# Fitting an antibody to a PUA domain protein

How can an antibody hold a surface that mixes small nonpolar side chains, exposed backbone and charged groups? Covering the nonpolar parts releases water, but each polar group buried needs a new partner. This site on an RNA methyltransferase PUA domain-containing protein from Akkermansia muciniphila poses that problem.

Target sequence: MARFFLPPSEWAAPAWELRGDEAHHAAKVLRLQQGDSCIVFDGCGRAVHAVVAEPPRSSGVLLVPGEECPPSPPWPI

Starting antibody Fv: VH: QVQLQQPGAELVKPGASVKVSCKASGYTSIYYAFHWVKQRPGQGLEWIGRIQSLFGPVNYNQKFKGKATLTVDNSSSTAYMQLSSLTSEDSAVYYCAMQYSKEGQLESYWGQGTTLTVSS VL: DIVMTQSQKFMSTSVGDRVSVTCKASQNIYSHLAWYQQKPGQSPKALIYSISNRYSGVPDRFTGSGSGTDFTLTISNVQSEDLAEYFCQQGDVFSYTFGGGTKLEIK

Backbone model:
């Protein structure tokens, strides 16, 4: 499942937008479509399932956040 | 301009349920979230839960799971909160608040509150 | 789980002064910190999200700062209309916790 970075300051909004390199990767390299799932991470140990809300555009990729992912790898404990 | 309308007051008996509405009007995106907040006198603000306009989970404060049920009607931009098995501890002012992004800026609007009185 | 503590329940100041409202989280909340204002008899109003970003229409005299567990709302050039209770709040899309509030009185 594709993973994208979104700065924590943007997590306050009810919908999120990928821009720049992340949008290019989602739209042009991976060719995501409306309804596709991805993972968004904040670079601080949190990650969220998200869904592409609208057909991706050159200006950005709109995401709707869903459930939080379990933290990736907290080993030991 | 965006306005959130809630009923001003609700008077209900213990053990009953109540469904409080929050109607948004004005210019809005289809991508918005409603929050519900409880305020008892002298006890500050207590977050109840959050519901999004599209798909995604309804997020609840654990304390309110089983007490509150949040729904939204996107065609009318109206959020609902149902409170069940009412007791005197549920008497409070209940606010709805709406968030959305407009031109890259986060916007937040609050209703005037609904005063719920649970009395025998 | 996360407790937000506003150690000053009441604060008093004068018009033109600079006042700081503090908030401490029980654990690192990164940048997931917001501030709200509630004037007497009114609904809460959002002031700041993500530590330091002002909502539209919020005057420049309201500034947010801090990191990790320690956060501050600073009101410079206090005006009489700033008479309110101020709440910090941690959270994003999943879970929210409010601080207990700080009532600001204007002499």
């Amino acid at each position: 499942m594709a993973r994208f970075f979104l700065p924590p300051s943007e997590w306050a909004a009810p919908a999120w937008e990928l821009r720049g390199d992340e949008a290019h990767h989602a739209a042009k390299v991976l060719r995501l479509q409306q309804g596709d799932s991805c993972i968004v991470f904040d670079g601080c140990g949190r990650a969220v399932h998200a869904v592409v809300a609208e057909p991706p555009r050159s200006s950005g990729v709109l995401l709707v956040p869903g459930e939080e992912c379990p933290p990736s790898p907290p080993w030991p404990i | 301009q965006v306005q959130l309308q809630q009923p001003g007051a609700e008077l209900v008996k213990p053990g009953a349920s109540v469904k409080v509405s929050c109607k948004a009007s004005g210019y809005t995106s289809i991508y918005y979230a409603f929050h519900w907040v409880k305020q008892r006198p002298g006890q500050g603000l207590e977050w109840i839960g959050r519901i999004q306009s599209l798909f995604g989970p309804v997020n609840y404060n654990q304390k309110f799971k089983g007490k509150a049920t949040l729904t939204v009607d996107n065609s009318s931009s109206t959020a609902y909160m149902q409170l069940s098995s009412l007791t005197s501890e549920d008497s409070a002012v209940y606010y709805c608040a709406m968030q959305y992004s407009k031109e890259g800026q986060l916007e937040s609007y609050w209703g005037q509150g609904t005063t719920l009185t649970v009395s025998s | 789980d996360i407790v937000m503590t506003q150690s000053q329940k009441f604060m008093s100041t004068s018009v033109g002064d600079r006042v700081s409202v503090t908030c401490k989280a029980s654990q690192n909340i990164y940048s997931h910190l917001a501030w709200y204002q509630q004037k007497p008899g009114q609904s809460p109003k959002a002031l700041i999200y993500s530590i330091s970003n002002r909502y539209s229409g919020v005057p420049d005299r309201f500034t947010g700062s801090g990191s990790g567990t320690d956060f501050t709302l600073t009101i410079s050039n206090v005006q009489s209309e700033d008479l309110a209770e101020y709440f910090c709040q941690q959270g994003d899309v999943f879970s929210y916790t409010f601080g207990g509030g700080t009532k600001l009185e204007i002499k």

Every structure and binding outcome here is computed, and none is measured. Numbering is sequential along each chain. Antibody residues are marked VH or VL, and unmarked residues belong to the target. Each step modifies the parent sequence, the best design so far.

## The CDR1 loops and their neighbours

VL Tyr30 rests against Cys44 and hydrogen-bonds to its backbone, while VL Val93 grazes Trp11, Ala13, Trp16 and Pro65. Would a VL p.Tyr30Asn/p.Val93Thr variant lose grip? Yes, its predicted grip loosens. No reliable binding geometry emerges, though asparagine may be too short to replace tyrosine.

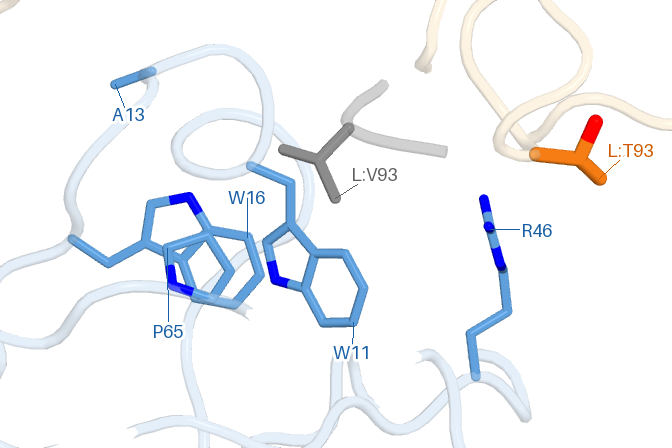
VL p.Val93Thr overlaid on the parent pose near Trp11, Trp16 and Pro65, with the old side chain gray, the new orange and target residues blue. Throughout, dashed lines are the polar contacts of just the one model drawn; some don't hold up in repeat predictions, and the text doesn't count them.

VH Tyr31 contacts Ala15, Ala53, Leu62 and Val64 and hydrogen-bonds to Glu54. Is binding reinforced by VH p.Tyr31Phe/VL p.Tyr30Val, which also replaces the tyrosine at Cys44? No, it is likely undermined. The new contacts are uncertain, but both substitutions remove a hydroxyl, so lost hydrogen bonding could contribute.

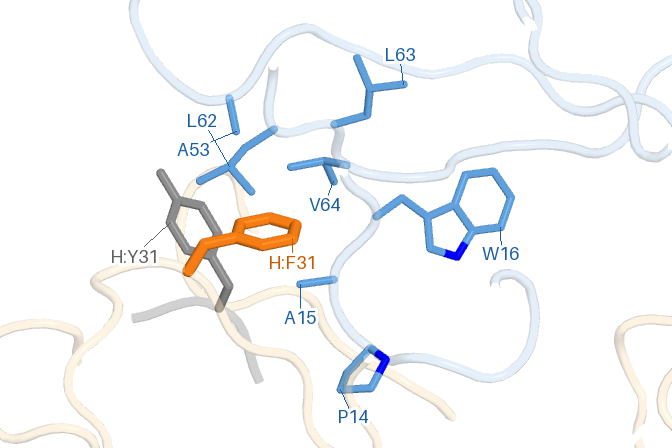
VH p.Tyr31Phe beside Ala15, Ala53, Leu62 and Val64.

VH Ala33 brushes Pro14, and VH Phe55 lies against Val51. Should we worry about VH p.Ala33Val/p.Phe55Tyr? Yes, binding is predicted to worsen. A hydroxyl beside nonpolar Val51 might be costly, but without a dependable model neither substitution can be blamed.

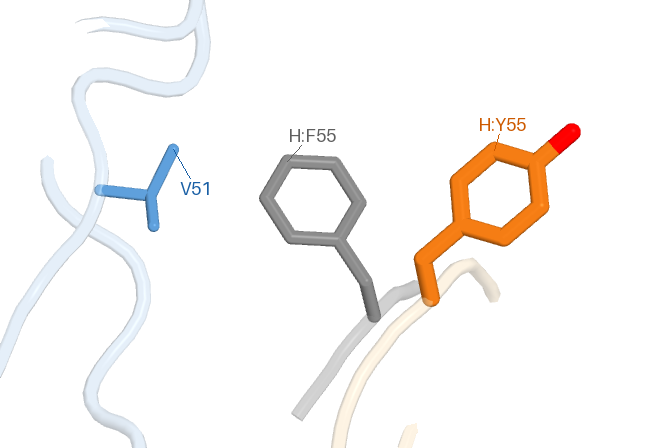
VH p.Phe55Tyr overlaid on the parent pose beside Val51.

VH Gln52 skims Pro14, Val64 and Pro65, while VL His32 sits against Pro8 and Trp11. Would VH p.Gln52Trp/VL p.His32Ile beat the parent sequence? Probably not; it falls short in prediction. Its placement is unresolved, but these positions may prefer polar side chains.

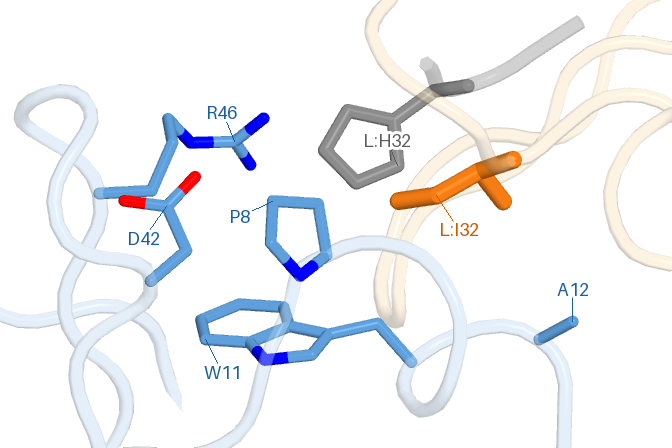
VL p.His32Ile near Pro8, Trp11 and Arg46.

## The charged residues and the Pro8 loop

Neither VH Ile30 nor VL Ser95 steadily touches the target. What happens with VH p.Ile30Lys/VL p.Ser95Arg? Predicted binding improves, and this becomes the parent sequence. VH Lys30 forms a salt bridge with Glu54 and VL Arg95 with Glu68, although VL Ser50 stops leaning on Ser9. Long, positive side chains plausibly reach carboxylates that the old residues cannot engage, though their separate contributions are unknown.

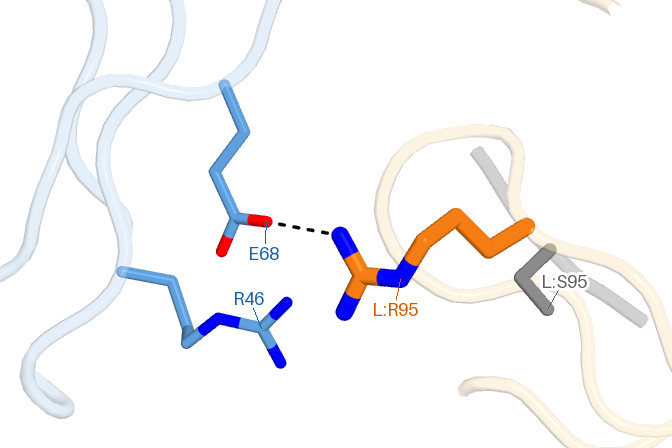
VL p.Ser95Arg with Arg46 and Glu68.

VL Phe94 now only grazes Gly66, beside VL Arg95 and its bridge to Glu68. Would VL p.Phe94Tyr/p.Arg95Asn loosen the grip? Yes, the computed grip weakens. The complex cannot be modelled reliably, but short, neutral asparagine cannot keep the salt bridge, a plausible cost.

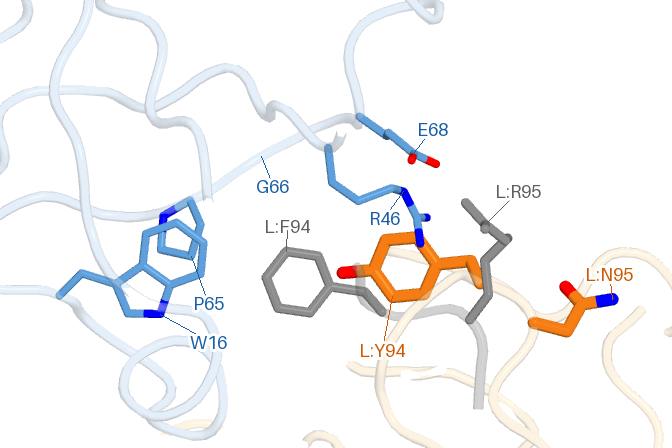
VL p.Phe94Tyr/p.Arg95Asn overlaid on the parent pose near Gly66 and Glu68.

VH Gln52 now rests on Val64, and VL His32 still meets Pro8 and Trp11. Does VH p.Gln52Asp/VL p.His32Met reinforce the interaction? No, it is predicted to be severely undermined. No trustworthy contacts emerge; one possible penalty is stripping water from a charged aspartate beside Val64.

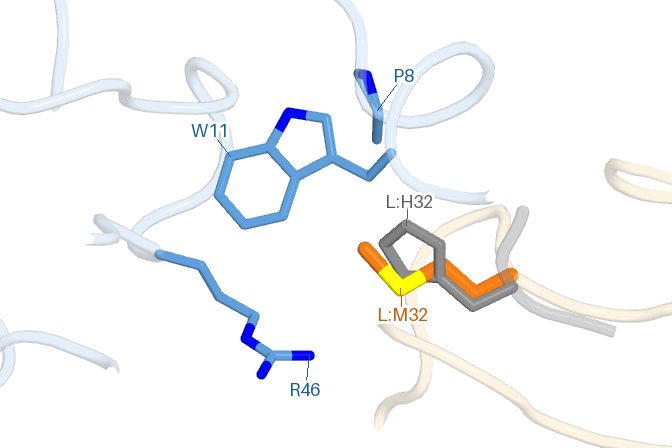
VL p.His32Met near Pro8, Trp11 and Arg46.

Is VL p.His32Phe/p.Asp92Trp cause for concern, given that it replaces the histidine on Pro8 and Trp11 and an aspartate salt-bridged to Arg46? Yes, binding is expected to worsen. The arrangement is uncertain, but two bulky rings may crowd this corner.

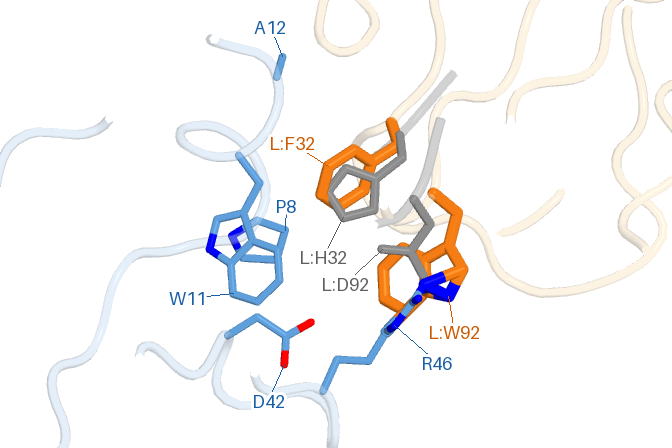
VL p.His32Phe/p.Asp92Trp near Pro8, Trp11 and Arg46.

VH Leu106 covers Ala12 and Ala13, while VL Asp92 pairs with Arg46. Would VH p.Leu106Gly/VL p.Asp92Leu outdo the parent sequence? Probably not; they are predicted to be about even, and the parent stays.

VH Gly106 makes no steady contact, and VL Leu92 lies against Arg46. Elsewhere VH Pro57 gains Val51 and Val64, and VH Gln99 bonds to the Ala12 backbone, while VH Tyr31 loses its Ala15 contact and Glu54 hydrogen bond. Gains may offset losses, making this salt bridge look replaceable.

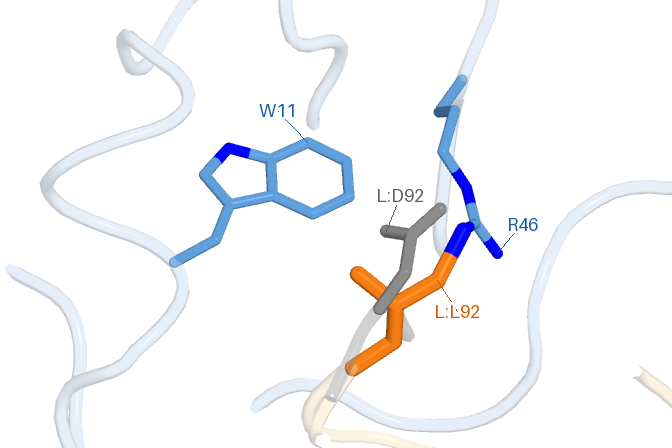
VL p.Asp92Leu beside Trp11 and Arg46.

Framework residue VL Tyr49 just reaches Ala12, near VL His32 on Pro8 and Trp11. What happens with VL p.His32Trp/p.Tyr49Ile? Predicted binding deteriorates. Tryptophan may be too large here, although no convincing structure is available to show it.

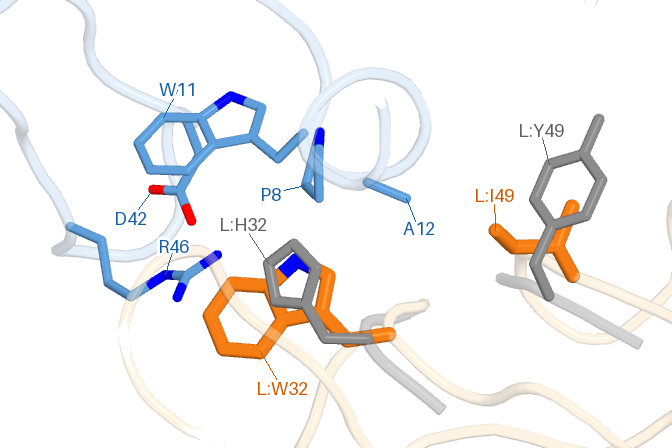
VL p.His32Trp/p.Tyr49Ile near Pro8, Trp11 and Ala12.

## Around Pro14 and the Val64 strand

VH Ala33 lightly touches Pro14, and VH Leu106 covers Ala12 and Ala13. Would a VH p.Ala33Val/p.Leu106Ala variant lose grip? Yes, its modelled grip loosens. Its contacts are unresolved and offer no explanation; shortening VH Leu106 is tolerated in the glycine variant above.

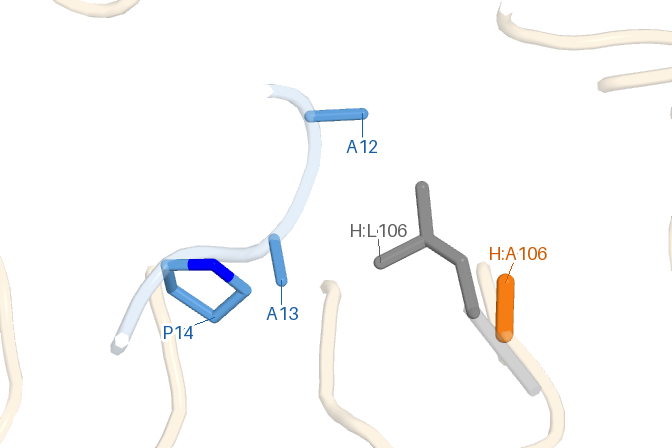
VH p.Leu106Ala overlaid on the parent pose near Ala12, Ala13 and Pro14.

VH Tyr31 nestles among Ala15, Ala53 and Leu62 and bonds to Glu54, with VH Ala33 near Pro14. Is binding strengthened by VH p.Tyr31Trp/p.Ala33Leu? No, it is predicted to weaken greatly. No clear pose results, perhaps because enlarging both residues overfills the space.

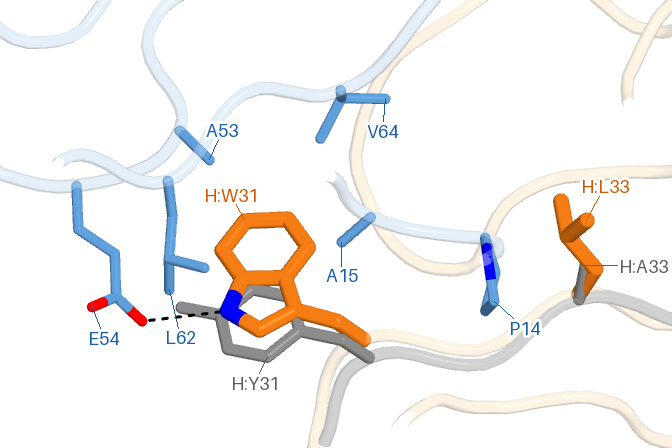
VH p.Tyr31Trp/p.Ala33Leu near Pro14, Ala15, Glu54 and Leu62.

VH Arg50 brushes Pro14, while VH Gln52 contacts Val64. Should VH p.Arg50Leu/p.Gln52Trp worry us? Yes, predicted binding is far worse. The geometry is unreliable, but every replacement of VH Gln52 accompanies a loss, suggesting that a neutral, flexible amide suits this spot.

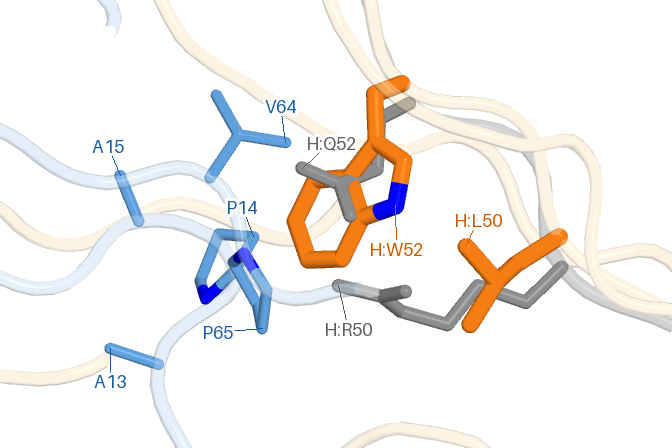
VH p.Arg50Leu/p.Gln52Trp near Pro14, Val64 and Pro65.

VH Pro57 sits on Gly66, and VH Ser101 scarcely reaches Ala13. Would VH p.Pro57Phe/p.Ser101Gln beat the parent sequence? Most likely, yes: predicted binding improves, and both substitutions carry forward.

VH Phe57 spreads across Val51, Val64, Pro65 and Gly66. VH Gln101 meets Pro14 and hydrogen-bonds to the Ala15 backbone, while VH Gln99 bonds to that of Ala12. The ring plausibly buries nonpolar surface as the amides satisfy exposed backbone, and either could drive the gain.

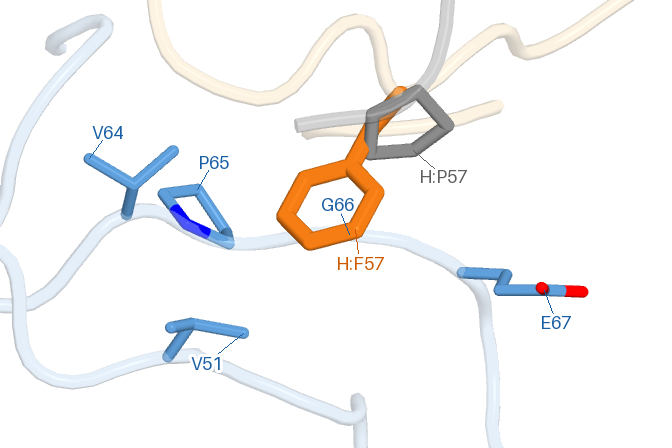
VH p.Pro57Phe beside Val51, Val64, Pro65 and Gly66.

## CDR-H3 and the surrounding loops

VH Tyr100 grazes Pro14, and VL His32 lies on Pro8 and Trp11. What does VH p.Tyr100Phe/VL p.His32Asn do? Computed binding stays about level, so the parent remains.

VH Phe100 still grazes Pro14, and VL Asn32 only brushes Pro8 and Arg46. VH Leu54 gains Val64, VH Gln101 trades Pro14 for Ala13, and VH Gln99 loses its Ala12 bond. Since the more hydrophobic replacements of VL His32 all accompany losses, polarity may matter more there than close packing.

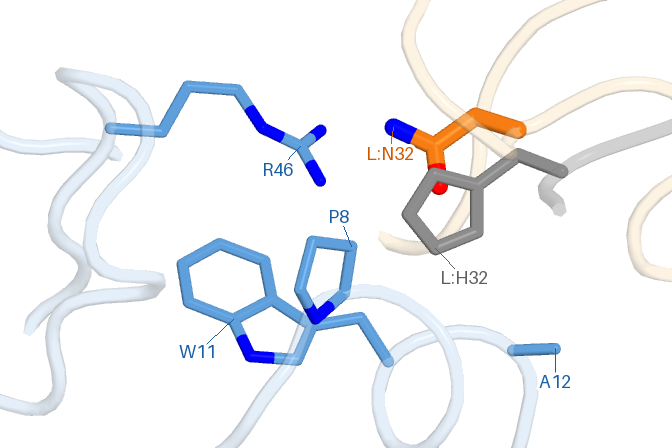
VL p.His32Asn near Pro8, Trp11 and Arg46.

VH Arg50 skims Pro14 and Pro65, while VH Phe57 covers Val51 and the Val64 strand. Would VH p.Arg50Trp/p.Phe57Thr cost grip? Yes, the grip is expected to loosen. VH Trp50 hardly reaches Pro65, VH Thr57 only skirts Pro65 and Gly66, and VH Tyr31 loses Val64. Threonine probably leaves the nonpolar patch uncovered.

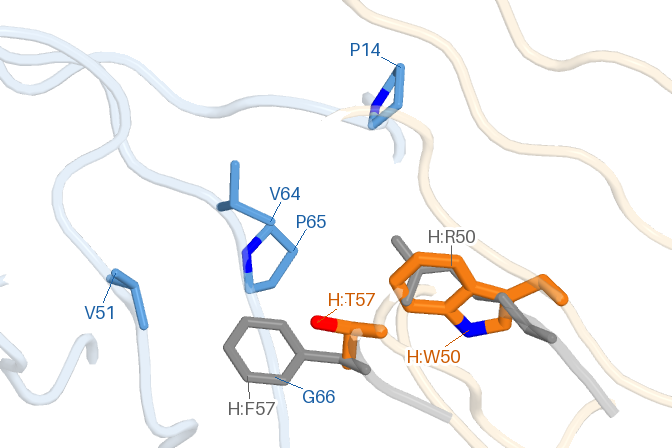
VH p.Arg50Trp/p.Phe57Thr near Val51, Val64, Pro65 and Gly66.

VH Gln99 touches Pro14 and bonds to the backbone of Ala12, a residue VL Ser50 just brushes. Does VH p.Gln99Ile/VL p.Ser50Ile reinforce binding? No, it is predicted to undermine it. VL Ile50 gains Ser9, but VH Ile99 only grazes Ala12 and Pro14. VH Gln101 loses Pro14, and VL Phe94 takes over Trp16 and Pro65 from VL Val93. An isoleucine side chain cannot hydrogen-bond, which may outweigh the added packing.

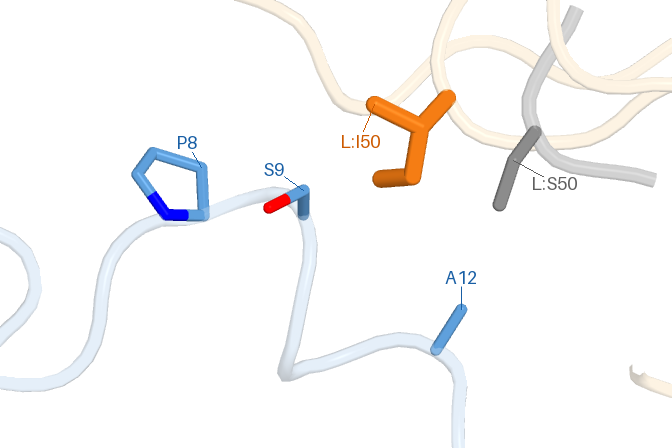
VL p.Ser50Ile beside Pro8, Ser9 and Ala12.

VH Ala33 still only brushes Pro14, and VH Glu107 has no steady target contact. Should we fear VH p.Ala33Val/p.Glu107Leu? No, it is predicted to enhance binding greatly, and it becomes the parent sequence.

VH Val33 presses on Pro14, while VH Leu107 makes no lasting contact. VL His32 gains Ser9 and Ala12, including a hydrogen bond to the Ser9 backbone. Packing is lost between VH Gln101 and Pro14, VH Leu106 and Ala12, and VL Tyr30 and Cys44. Valine may fill a small gap, but it also appears in two losing steps. The gain may therefore depend on the newer parent sequence, or on VH Leu107 reshaping CDR-H3.

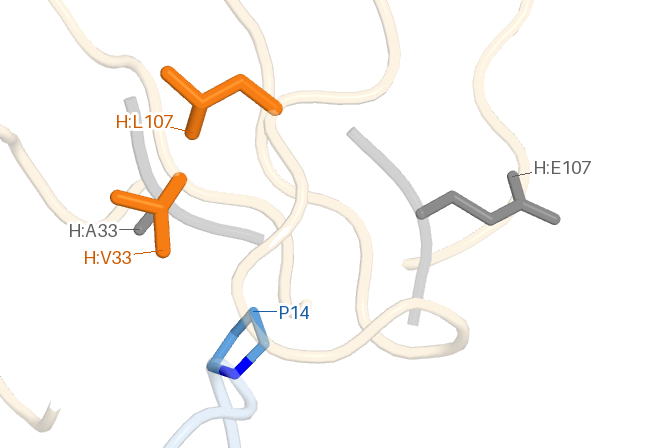
VH p.Ala33Val/p.Glu107Leu with Pro14.

## The whole interface

This design is the best overall and is predicted to bind far better than the start. It carries VH p.Ile30Lys/p.Ala33Val/p.Pro57Phe/p.Ser101Gln/p.Glu107Leu and VL p.Ser95Arg.

Final sequence: VH: QVQLQQPGAELVKPGASVKVSCKASGYTSKYYVFHWVKQRPGQGLEWIGRIQSLFGFVNYNQKFKGKATLTVDNSSSTAYMQLSSLTSEDSAVYYCAMQYQKEGQLLSYWGQGTTLTVSS VL: DIVMTQSQKFMSTSVGDRVSVTCKASQNIYSHLAWYQQKPGQSPKALIYSISNRYSGVPDRFTGSGSGTDFTLTISNVQSEDLAEYFCQQGDVFRYTFGGGTKLEIK

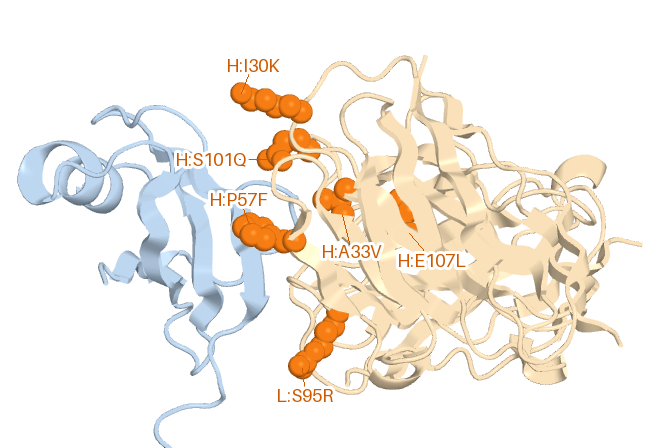
The final complex, with the target pale blue, the antibody pale orange and side chains that differ from the start as orange spheres.

The predictions favor positive side chains at VH 30 and VL 95, facing Glu54 and Glu68, and aromatic rings at VH 31, VH 55, VH 57 and VL 94 over the target's strands. They favor glutamines at VH 99 and VH 101 for the backbone around Pro14, and valine at VH 33 together with leucine at VH 107. Glutamine at VH 52, tyrosine at VL 30 and a modest polar residue at VL 32 appear worth keeping.

Because the substitutions come in pairs, each preference is an inference. With that caution, the predictions argue against crowding the interface with tryptophan, placing negative charge beside Val64, shrinking VH Phe57, or trading a backbone hydrogen bond for nonpolar bulk.